Biochemist: A methionine in a loop of the target sits among side chains from all three helices of this 93-residue minibinder. The target is the outer membrane protein assembly factor BamE from Zoogloea sp.

Its sequence is: MRRLFSLFAATLTVAGLAACDAVTLNELKPGISTGYEVRDKLGKPGIEWRNDDGSVTWEYTRQPEGTECFMVTVGPDNVLKSIENVLTPQNFARVQAGWTKDQVRRLLGKPRSVQVFAMKKEEVWDWRLPPEVSAEVFFNIHFGENGQVSTTSRTVQPQR

The binder starts as: SEEQERIMRMFREFVEEFMKEMFPDLDTETEFDDEEEDAKLRHEMRYFVMKFKSKTNNPFFSPEDEEELFQDFKKLYRRVRKAKKEEDERRRR

Folding the sequences together gives this model.
């Protein structure tokens, strides 16, 4: 009983996020929809980035349970310019040694988790990615003592 | 299995190499009770498991395997930490 309830709740959460995101995103039209419509349909963003051109970018992450993070850009005229899932191989390839935490947060959004490892003196951020077959997949960024990216890695956790 | 035993030996060797690199900077002044030390070491071991899996064929460790590795990790850490404390005391004299 309690185990079935917990599984049902976890399933509902994941299904709700995926279903809501797909339907909601189809209703937002770049060049037409307003920032008010974005806020109305997606809710409060995790963070707002002010861009040099006067536009703003809002972070709508589905981490830790989902596998997407959307960056929504609204022009200074309050018109939706773009909606992008930023958790892509193209963006992961852009991460370089020496990047700051702000550069990483700006590119990939809020991570699933932040773990500090005192023995190796590293801070590790990870994002959940779409599973491969039956294995969970995570992209990891390792920050050294100076707070800058030292390396990246992937974790694949097969079901056993 | 024989393959799993080999993988676990590889992990232990992997950790030993990192312990050698960390020895000069190892913290010997922070004291923990047994529960705090266990929690700290279980957390720190997750880093080495993550790195080991990323550098190999992503082997699976059962909860039983992880417990065995943790006991070995704890023994190694305690031995290395004791050696570092003894070295630091010698230098102060």
């Amino acid at each position: 009983m309690r185990r079935l309830f917990s599984l049902f709740a976890a399933t509902l959460t994941v299904a709700g996020l995926a279903a809501c995101d797909a339907v909601t995103l189809n209703e937002l039209k770049p060049g037409i929809s307003t920032g008010y419509e974005v806020r109305d349909k997606l809710g409060k963003p995790g963070i707002e980035w002010r861009n040099d051109d006067g536009s703003v970018t809002w972070e709508y992450t589905r981490q830790p349970e989902g596998t997407e993070c959307f960056m929504v850009t609204v022009g200074p005229d309050n018109v939706l310019k773009s909606i992008e899932n930023v958790l892509t191989p193209q963006n992961f390839a852009r991460v370089q040694a020496g990047w700051t935490k702000d550069q990483v947060r700006r590119l990939l959004g809020k991570p699933r988790s932040v773990q500090v490892f005192a023995m190796k003196k590293e801070e590790v951020w990870d994002w959940r990615l779409p599973p491969e077959v039956s294995a969970e997949v995570f992209f990891n960024i390792h920050f050294g003592e100076n707070g800058q990216v030292s390396t990246t890695s992937r974790t694949v956790q097969p079901q056993r | 299995s024989e393959e799993q035993e080999r993988i676990m030996r590889m992990f232990r060797e992997f950790v030993e190499e990192f312990m050698k690199e960390m020895f000069p900077d190892l913290d010997t002044e922070t004291e923990f009770d047994d529960e705090e030390e266990d929690a700290k070491l279980r957390h720190e071991m997750r880093y080495f498991v993550m790195k080991f899996k990323s550098k190999t064929n992503n082997p699976f460790f059962s909860p039983e395997d992880e417990e065995e590795l943790f006991q070995d990790f704890k023994k190694l850490y305690r031995r290395v930490r004791k050696a570092k404390k003894e070295e630091d005391e010698r230098r102060r004299r």

What surrounds that methionine?

Structural biologist: BamE's Met119 shares its loop with Ala118 and Lys120, and the site continues across strands bearing Val116, Phe117, Val124 and Val156. Every structure and outcome I describe is computed, not measured. Each variant is compared with the working design, meaning the best one so far.

Biochemist: What does His43Ser do in the binder's second helix?

Structural biologist: His43 hydrogen-bonds to the backbone of target Val116 and rests against Phe117. The variant ranks far worse, and no reliable bound arrangement emerges. Serine is probably too short to supply either the bond or the packing, so histidine stays.

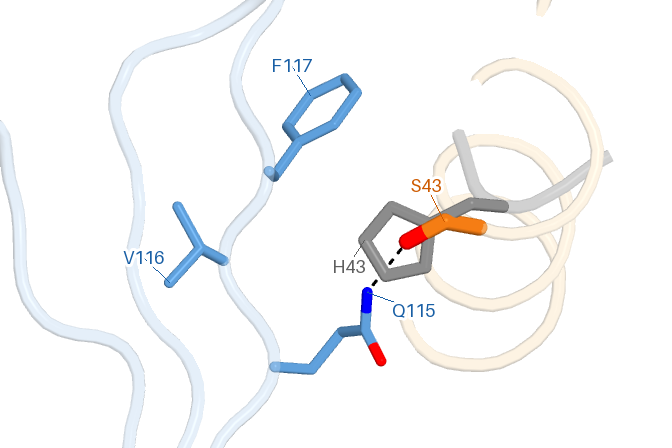
His43Ser near target Gln115, Val116 and Phe117, with the old side chain gray, the new one orange and target residues blue. In every panel, a dashed line is a polar contact in that particular model; the description keeps to bonds found in a majority of the models.

Biochemist: And Lys40Phe, in the same helix?

Structural biologist: Lys40 only grazes target Met119. With the swap, predicted binding is far stronger. Phe40 lies against both Ala118 and Met119, and its ring likely covers this nonpolar patch better than a flexible, charged side chain can. It joins the working design.

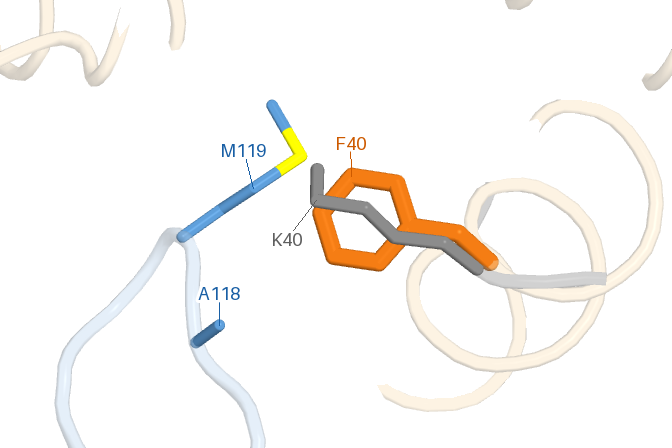
Lys40Phe beside target Ala118 and Met119.

Biochemist: What about Gln4Arg, early in the first helix?

Structural biologist: Gln4 has no lasting contact with BamE. The variant ranks about the same and is set aside. Arginine finds no partner either, presumably because the position lies too far from the target.

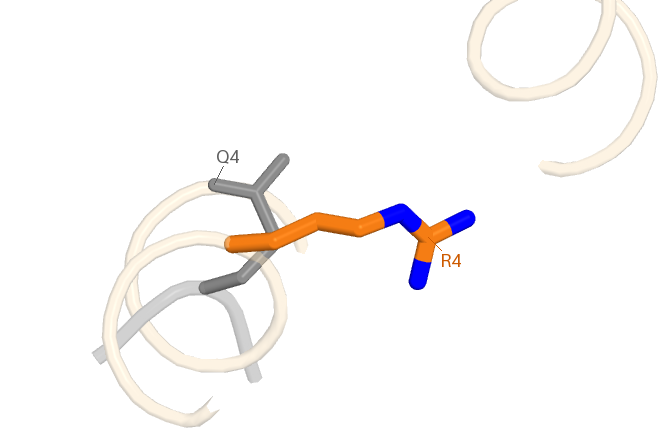
Gln4Arg, with no target residue near enough to draw.

Biochemist: Further along that helix, how does Phe18Glu fare?

Structural biologist: Phe18 leans on target Lys120. This variant ranks better, so Glu18 is carried forward. It forms a salt bridge with Lys120, although binder Lys51 now also sits near that positive charge. A polar side chain may suit this charged edge better than an aromatic ring, but this comparison cannot tell us whether the bridge itself matters.

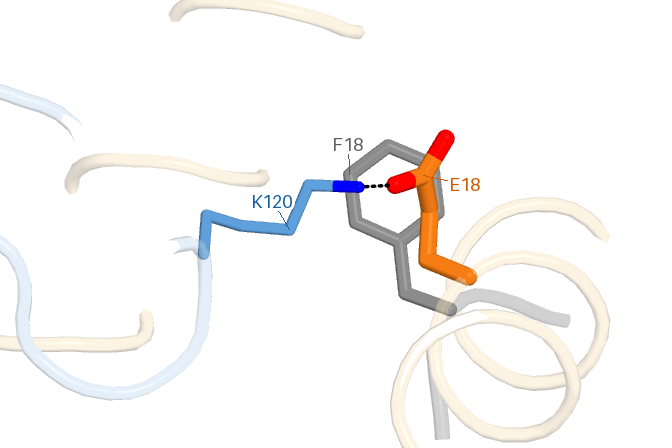
Phe18Glu beside target Lys120.

Biochemist: What happens with Asp25Gln?

Structural biologist: Asp25, in a binder loop, just brushes target Lys121. Predicted binding is essentially unchanged, and aspartate stays. Glutamine makes the same faint contact, suggesting that the negative charge contributes little.

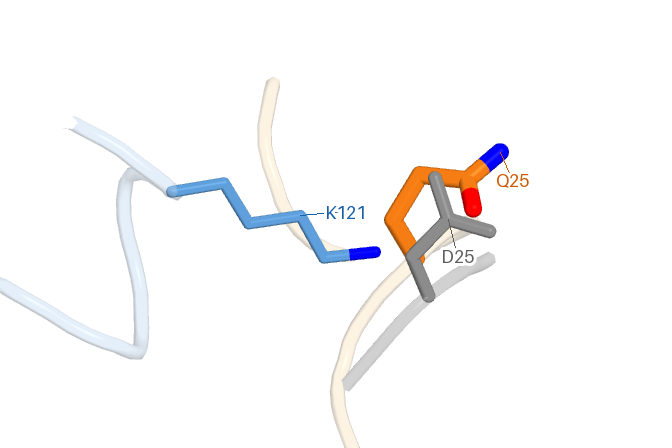
Asp25Gln near target Lys121.

Biochemist: Suppose the charge at binder position 18 is reversed, with Glu18Arg?

Structural biologist: Glu18 has that salt bridge to target Lys120. The variant ranks about level with the working design, which keeps glutamate. Arg18 makes no persistent target contact, and binder Lys51 no longer sits close to Lys120. Relief of that repulsion might offset the lost bridge, or the earlier gain may come mainly from replacing phenylalanine with something polar.

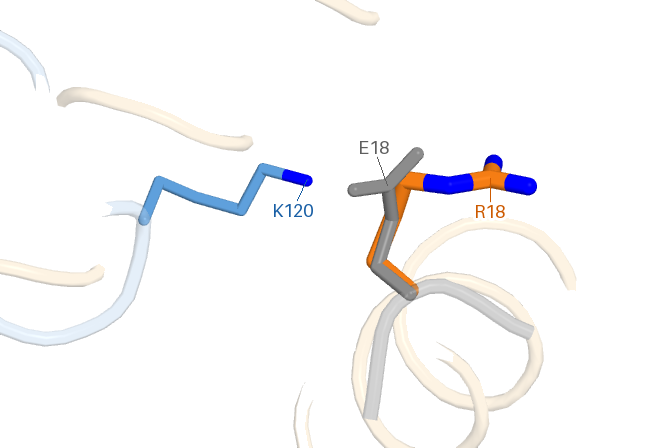
Glu18Arg near target Lys120.

Biochemist: Back in the binder loop, what about Asp25Ser?

Structural biologist: Again the aspartate only skims target Lys121. The ranking hardly moves, so the swap is not adopted. Serine skims Lys121 too, and with aspartate, glutamine and serine performing alike, the position seems tolerant of different polar residues.

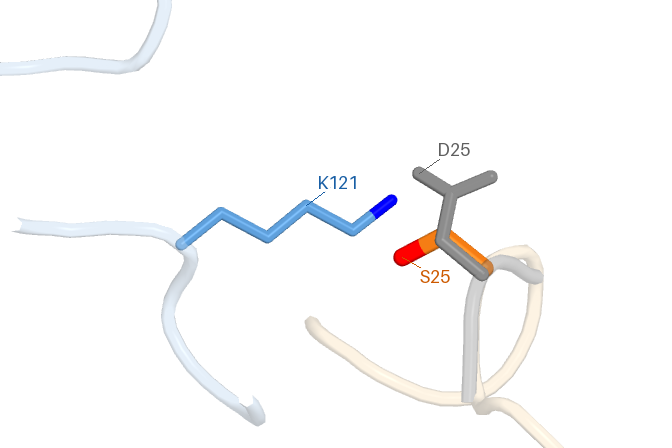
Asp25Ser near target Lys121.

Biochemist: How does Met22Ile compare?

Structural biologist: Met22, in the first helix, nestles against target Met119 and Lys120. Predicted binding holds steady, and methionine is retained. Isoleucine touches the same residues, while binder Phe48 gains contact with Met119 and binder Met19 loses it. The nonpolar cluster apparently adjusts to either shape.

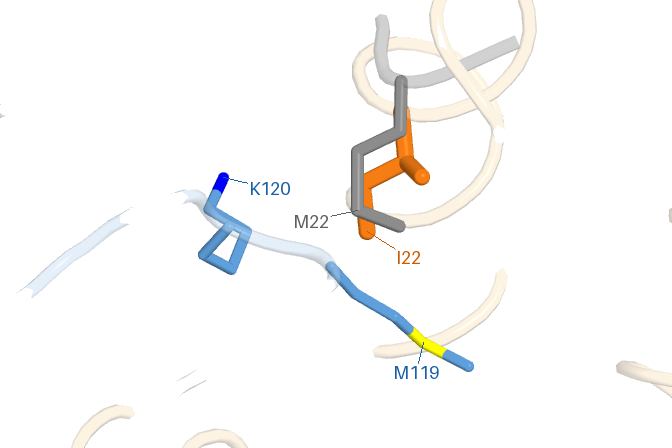
Met22Ile beside target Met119 and Lys120.

Biochemist: And Glu44Val, in the second helix?

Structural biologist: Glu44 lies along target Phe117, Ala118 and Met119, hydrogen-bonding to the backbone of Ala118 and Met119. Predicted binding is far weaker with valine, so glutamate stays. The variant has no trustworthy pose to inspect. A carboxylate can accept hydrogen bonds from backbone amides and a valine side chain cannot, so the swap probably removes an anchor on the target loop.

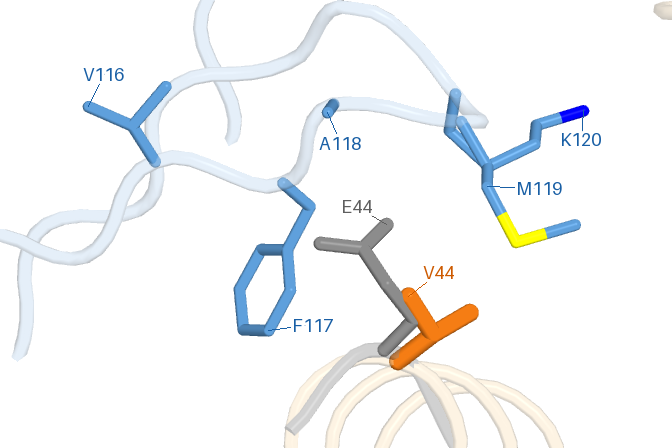
Glu44Val, laid onto the earlier design's pose, with target Val116 through Lys120.

Biochemist: What comes of Asn58Val?

Structural biologist: Asn58, in a binder loop, touches target Val156 and hydrogen-bonds to its backbone. The variant ranks much the same and is not kept. Valine only just reaches Val156, and binder Met50 loses contact with target Asn140. The contacts don't explain why these losses cost so little.

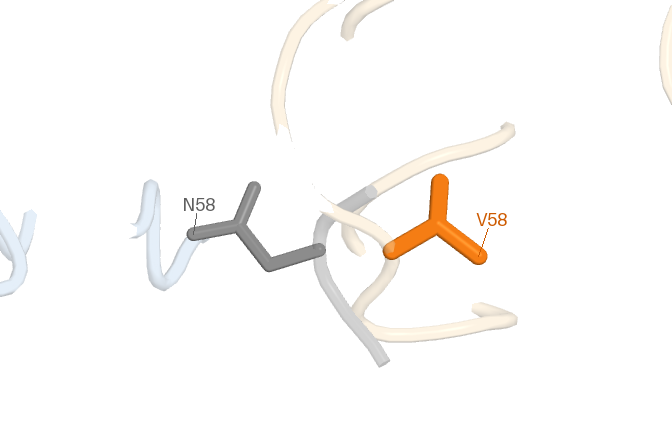
Asn58Val, with the old binder laid onto the new pose and no target residue close enough to draw.

Biochemist: In the third helix, what does Phe73Arg do?

Structural biologist: Phe73 presses against target Met119. This one ranks far worse, leaving phenylalanine in place. Arginine still contacts Met119, so contact alone doesn't account for the drop. I suspect a charge is costly among the nonpolar side chains around that methionine, and it may also disturb the binder's own packing.

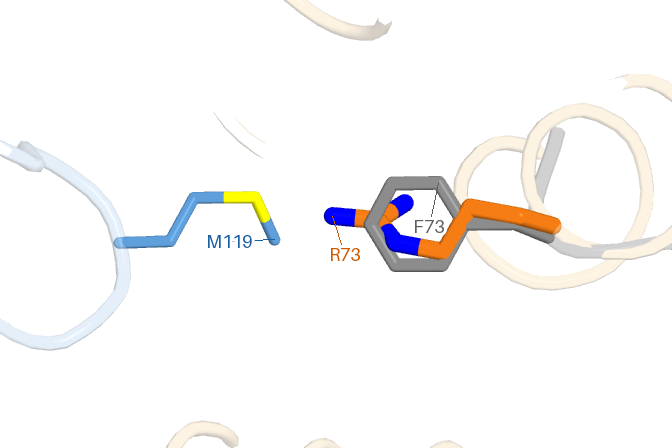
Phe73Arg beside target Met119.

Biochemist: What about His43Gln?

Structural biologist: The histidine bonds to the backbone of target Val116 and sits against Phe117. Glutamine ranks worse, so His43 remains. It makes only glancing contact with Gln115, Val116 and Phe117, without the hydrogen bond. Taken with serine, this suggests that polarity is not enough and that the ring's shape helps position the bond.

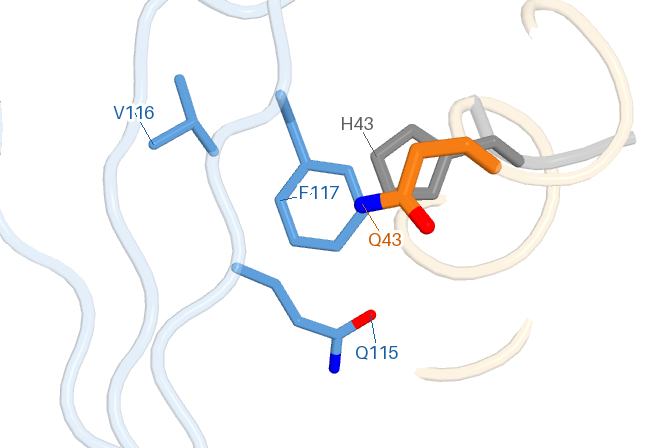
His43Gln near target Gln115, Val116 and Phe117.

Biochemist: How does Met50Thr turn out?

Structural biologist: Met50 reaches from the second helix to Val124 and Asn140 on the target's strands. Predicted binding is weaker, and the swap is dropped. Threonine merely brushes Asn140 and Thr155, and is probably too small and polar to cover this surface well.

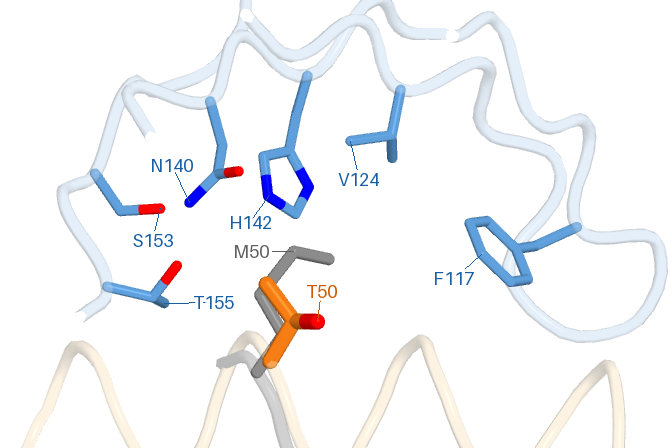
Met50Thr among target residues including Val124, Asn140 and Thr155.

Biochemist: And Phe40Trp?

Structural biologist: Phe40 covers target Ala118 and Met119. The variant roughly ties with the working design, so phenylalanine stays. Tryptophan covers the same patch, while binder Phe48 picks up a Met119 contact and binder Met19 gives one up. The smaller ring seems to be sufficient.

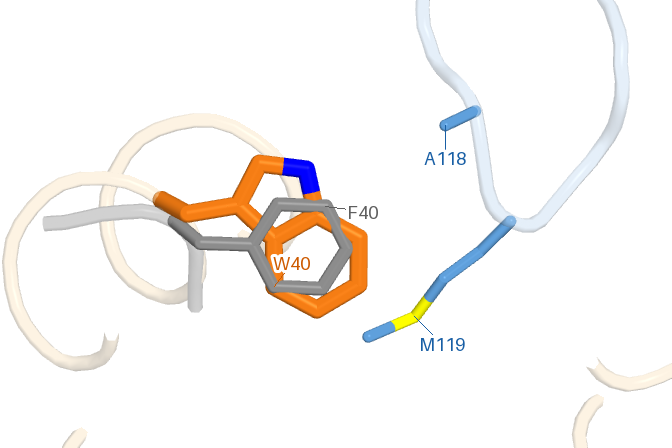
Phe40Trp beside target Ala118 and Met119.

Biochemist: How does Met50Ile fare?

Structural biologist: Met50 rests on target Val124 and Asn140, as before. Isoleucine ranks better and enters the working design. Its own contacts are light, with target Gln115, Asn140, His142, Ser153 and Thr155. Elsewhere, binder Arg46 now meets target Phe117, binder Lys53 hydrogen-bonds to the backbone of target Val156, and binder Asn58 meets target Thr155. A compact hydrophobic residue may let its neighbours settle against the strands. Threonine is branched too, so branching alone is unlikely to be the reason.

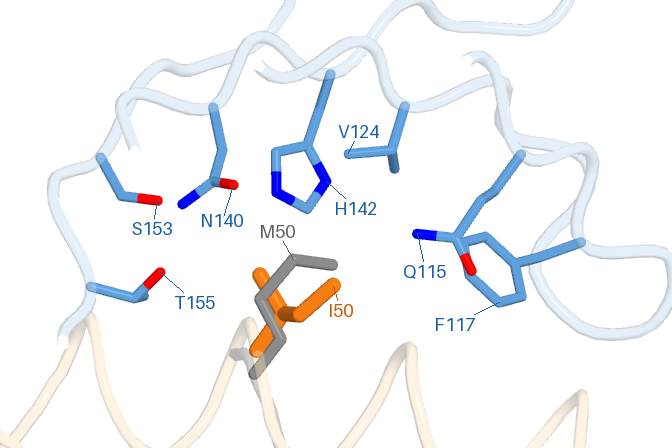
Met50Ile among target residues including Gln115, Asn140, His142, Ser153 and Thr155.

Biochemist: What does Glu21Lys do in the first helix?

Structural biologist: Glu21 forms a salt bridge with target Lys120. There is no appreciable change in predicted binding, and glutamate is retained. Lys21 has no stable target contact, while binder Lys51 gains one with target His142. This bridge looks dispensable, perhaps because binder Glu18 is still available to pair with Lys120.

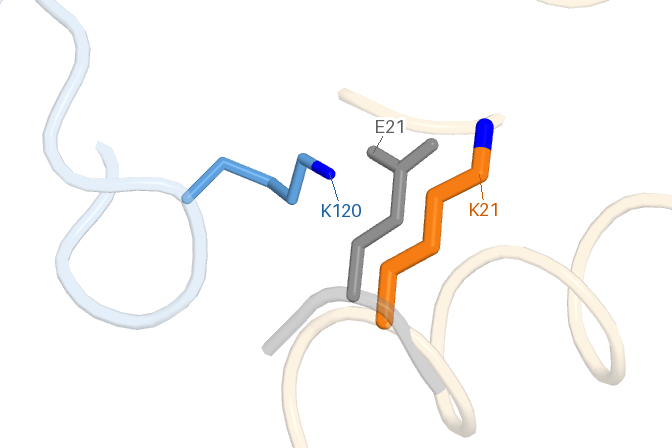
Glu21Lys near target Lys120.

Biochemist: And Asn58Lys?

Structural biologist: In the current working design, Asn58 hydrogen-bonds to the backbone of target Arg154 and Val156 and lies against Thr155 and Val156. The variant ranks worse, so asparagine stays. Lysine keeps no regular contact with BamE, and binder Lys53 loses its bond to Val156. Valine is tolerated here in the earlier setting with Met50, so either lysine's length and charge are the trouble, or the asparagine matters more alongside Ile50.

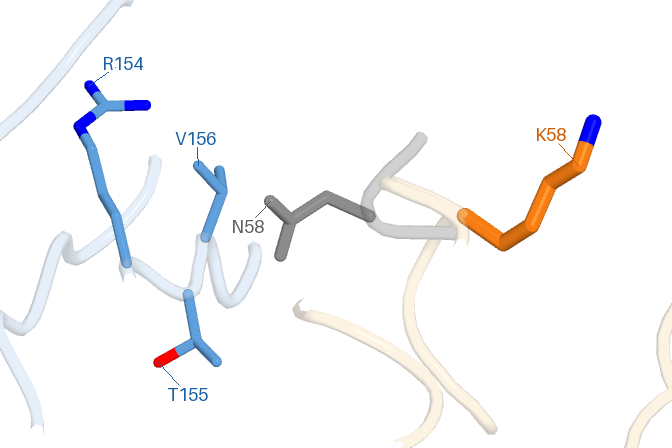
Asn58Lys near target Arg154, Thr155 and Val156.

Biochemist: Which design ranks best overall?

Structural biologist: The one combining Lys40Phe, Phe18Glu and Met50Ile. It ranks far better than the start, and its interface is predicted with confidence.

Its sequence is: SEEQERIMRMFREFVEEEMKEMFPDLDTETEFDDEEEDAFLRHEMRYFVIKFKSKTNNPFFSPEDEEELFQDFKKLYRRVRKAKKEEDERRRR

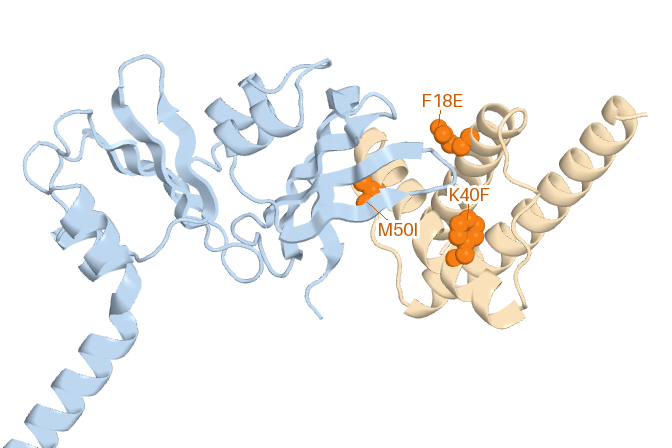
The whole final complex, with the target pale blue, the binder pale orange and side chains that differ from the start as orange spheres.

Biochemist: So what does this target want from a binder?

Structural biologist: The predictions favor a nonpolar enclosure for target Met119, with an aromatic ring at binder position 40, phenylalanine at 73, and methionine or isoleucine at 22. They also favor binder His43 and Glu44, which hydrogen-bond to the target backbone at Val116, Ala118 and Met119. Over the strands, they prefer compact, hydrophobic isoleucine at binder position 50, accompanied by Asn58. Near target Lys120, either glutamate or arginine serves at binder position 18, and individual salt bridges seem to matter little.

The binder swaps to avoid are those that put a charge at 73, give up the backbone bonds at 43 or 44, or place threonine at 50 or lysine at 58.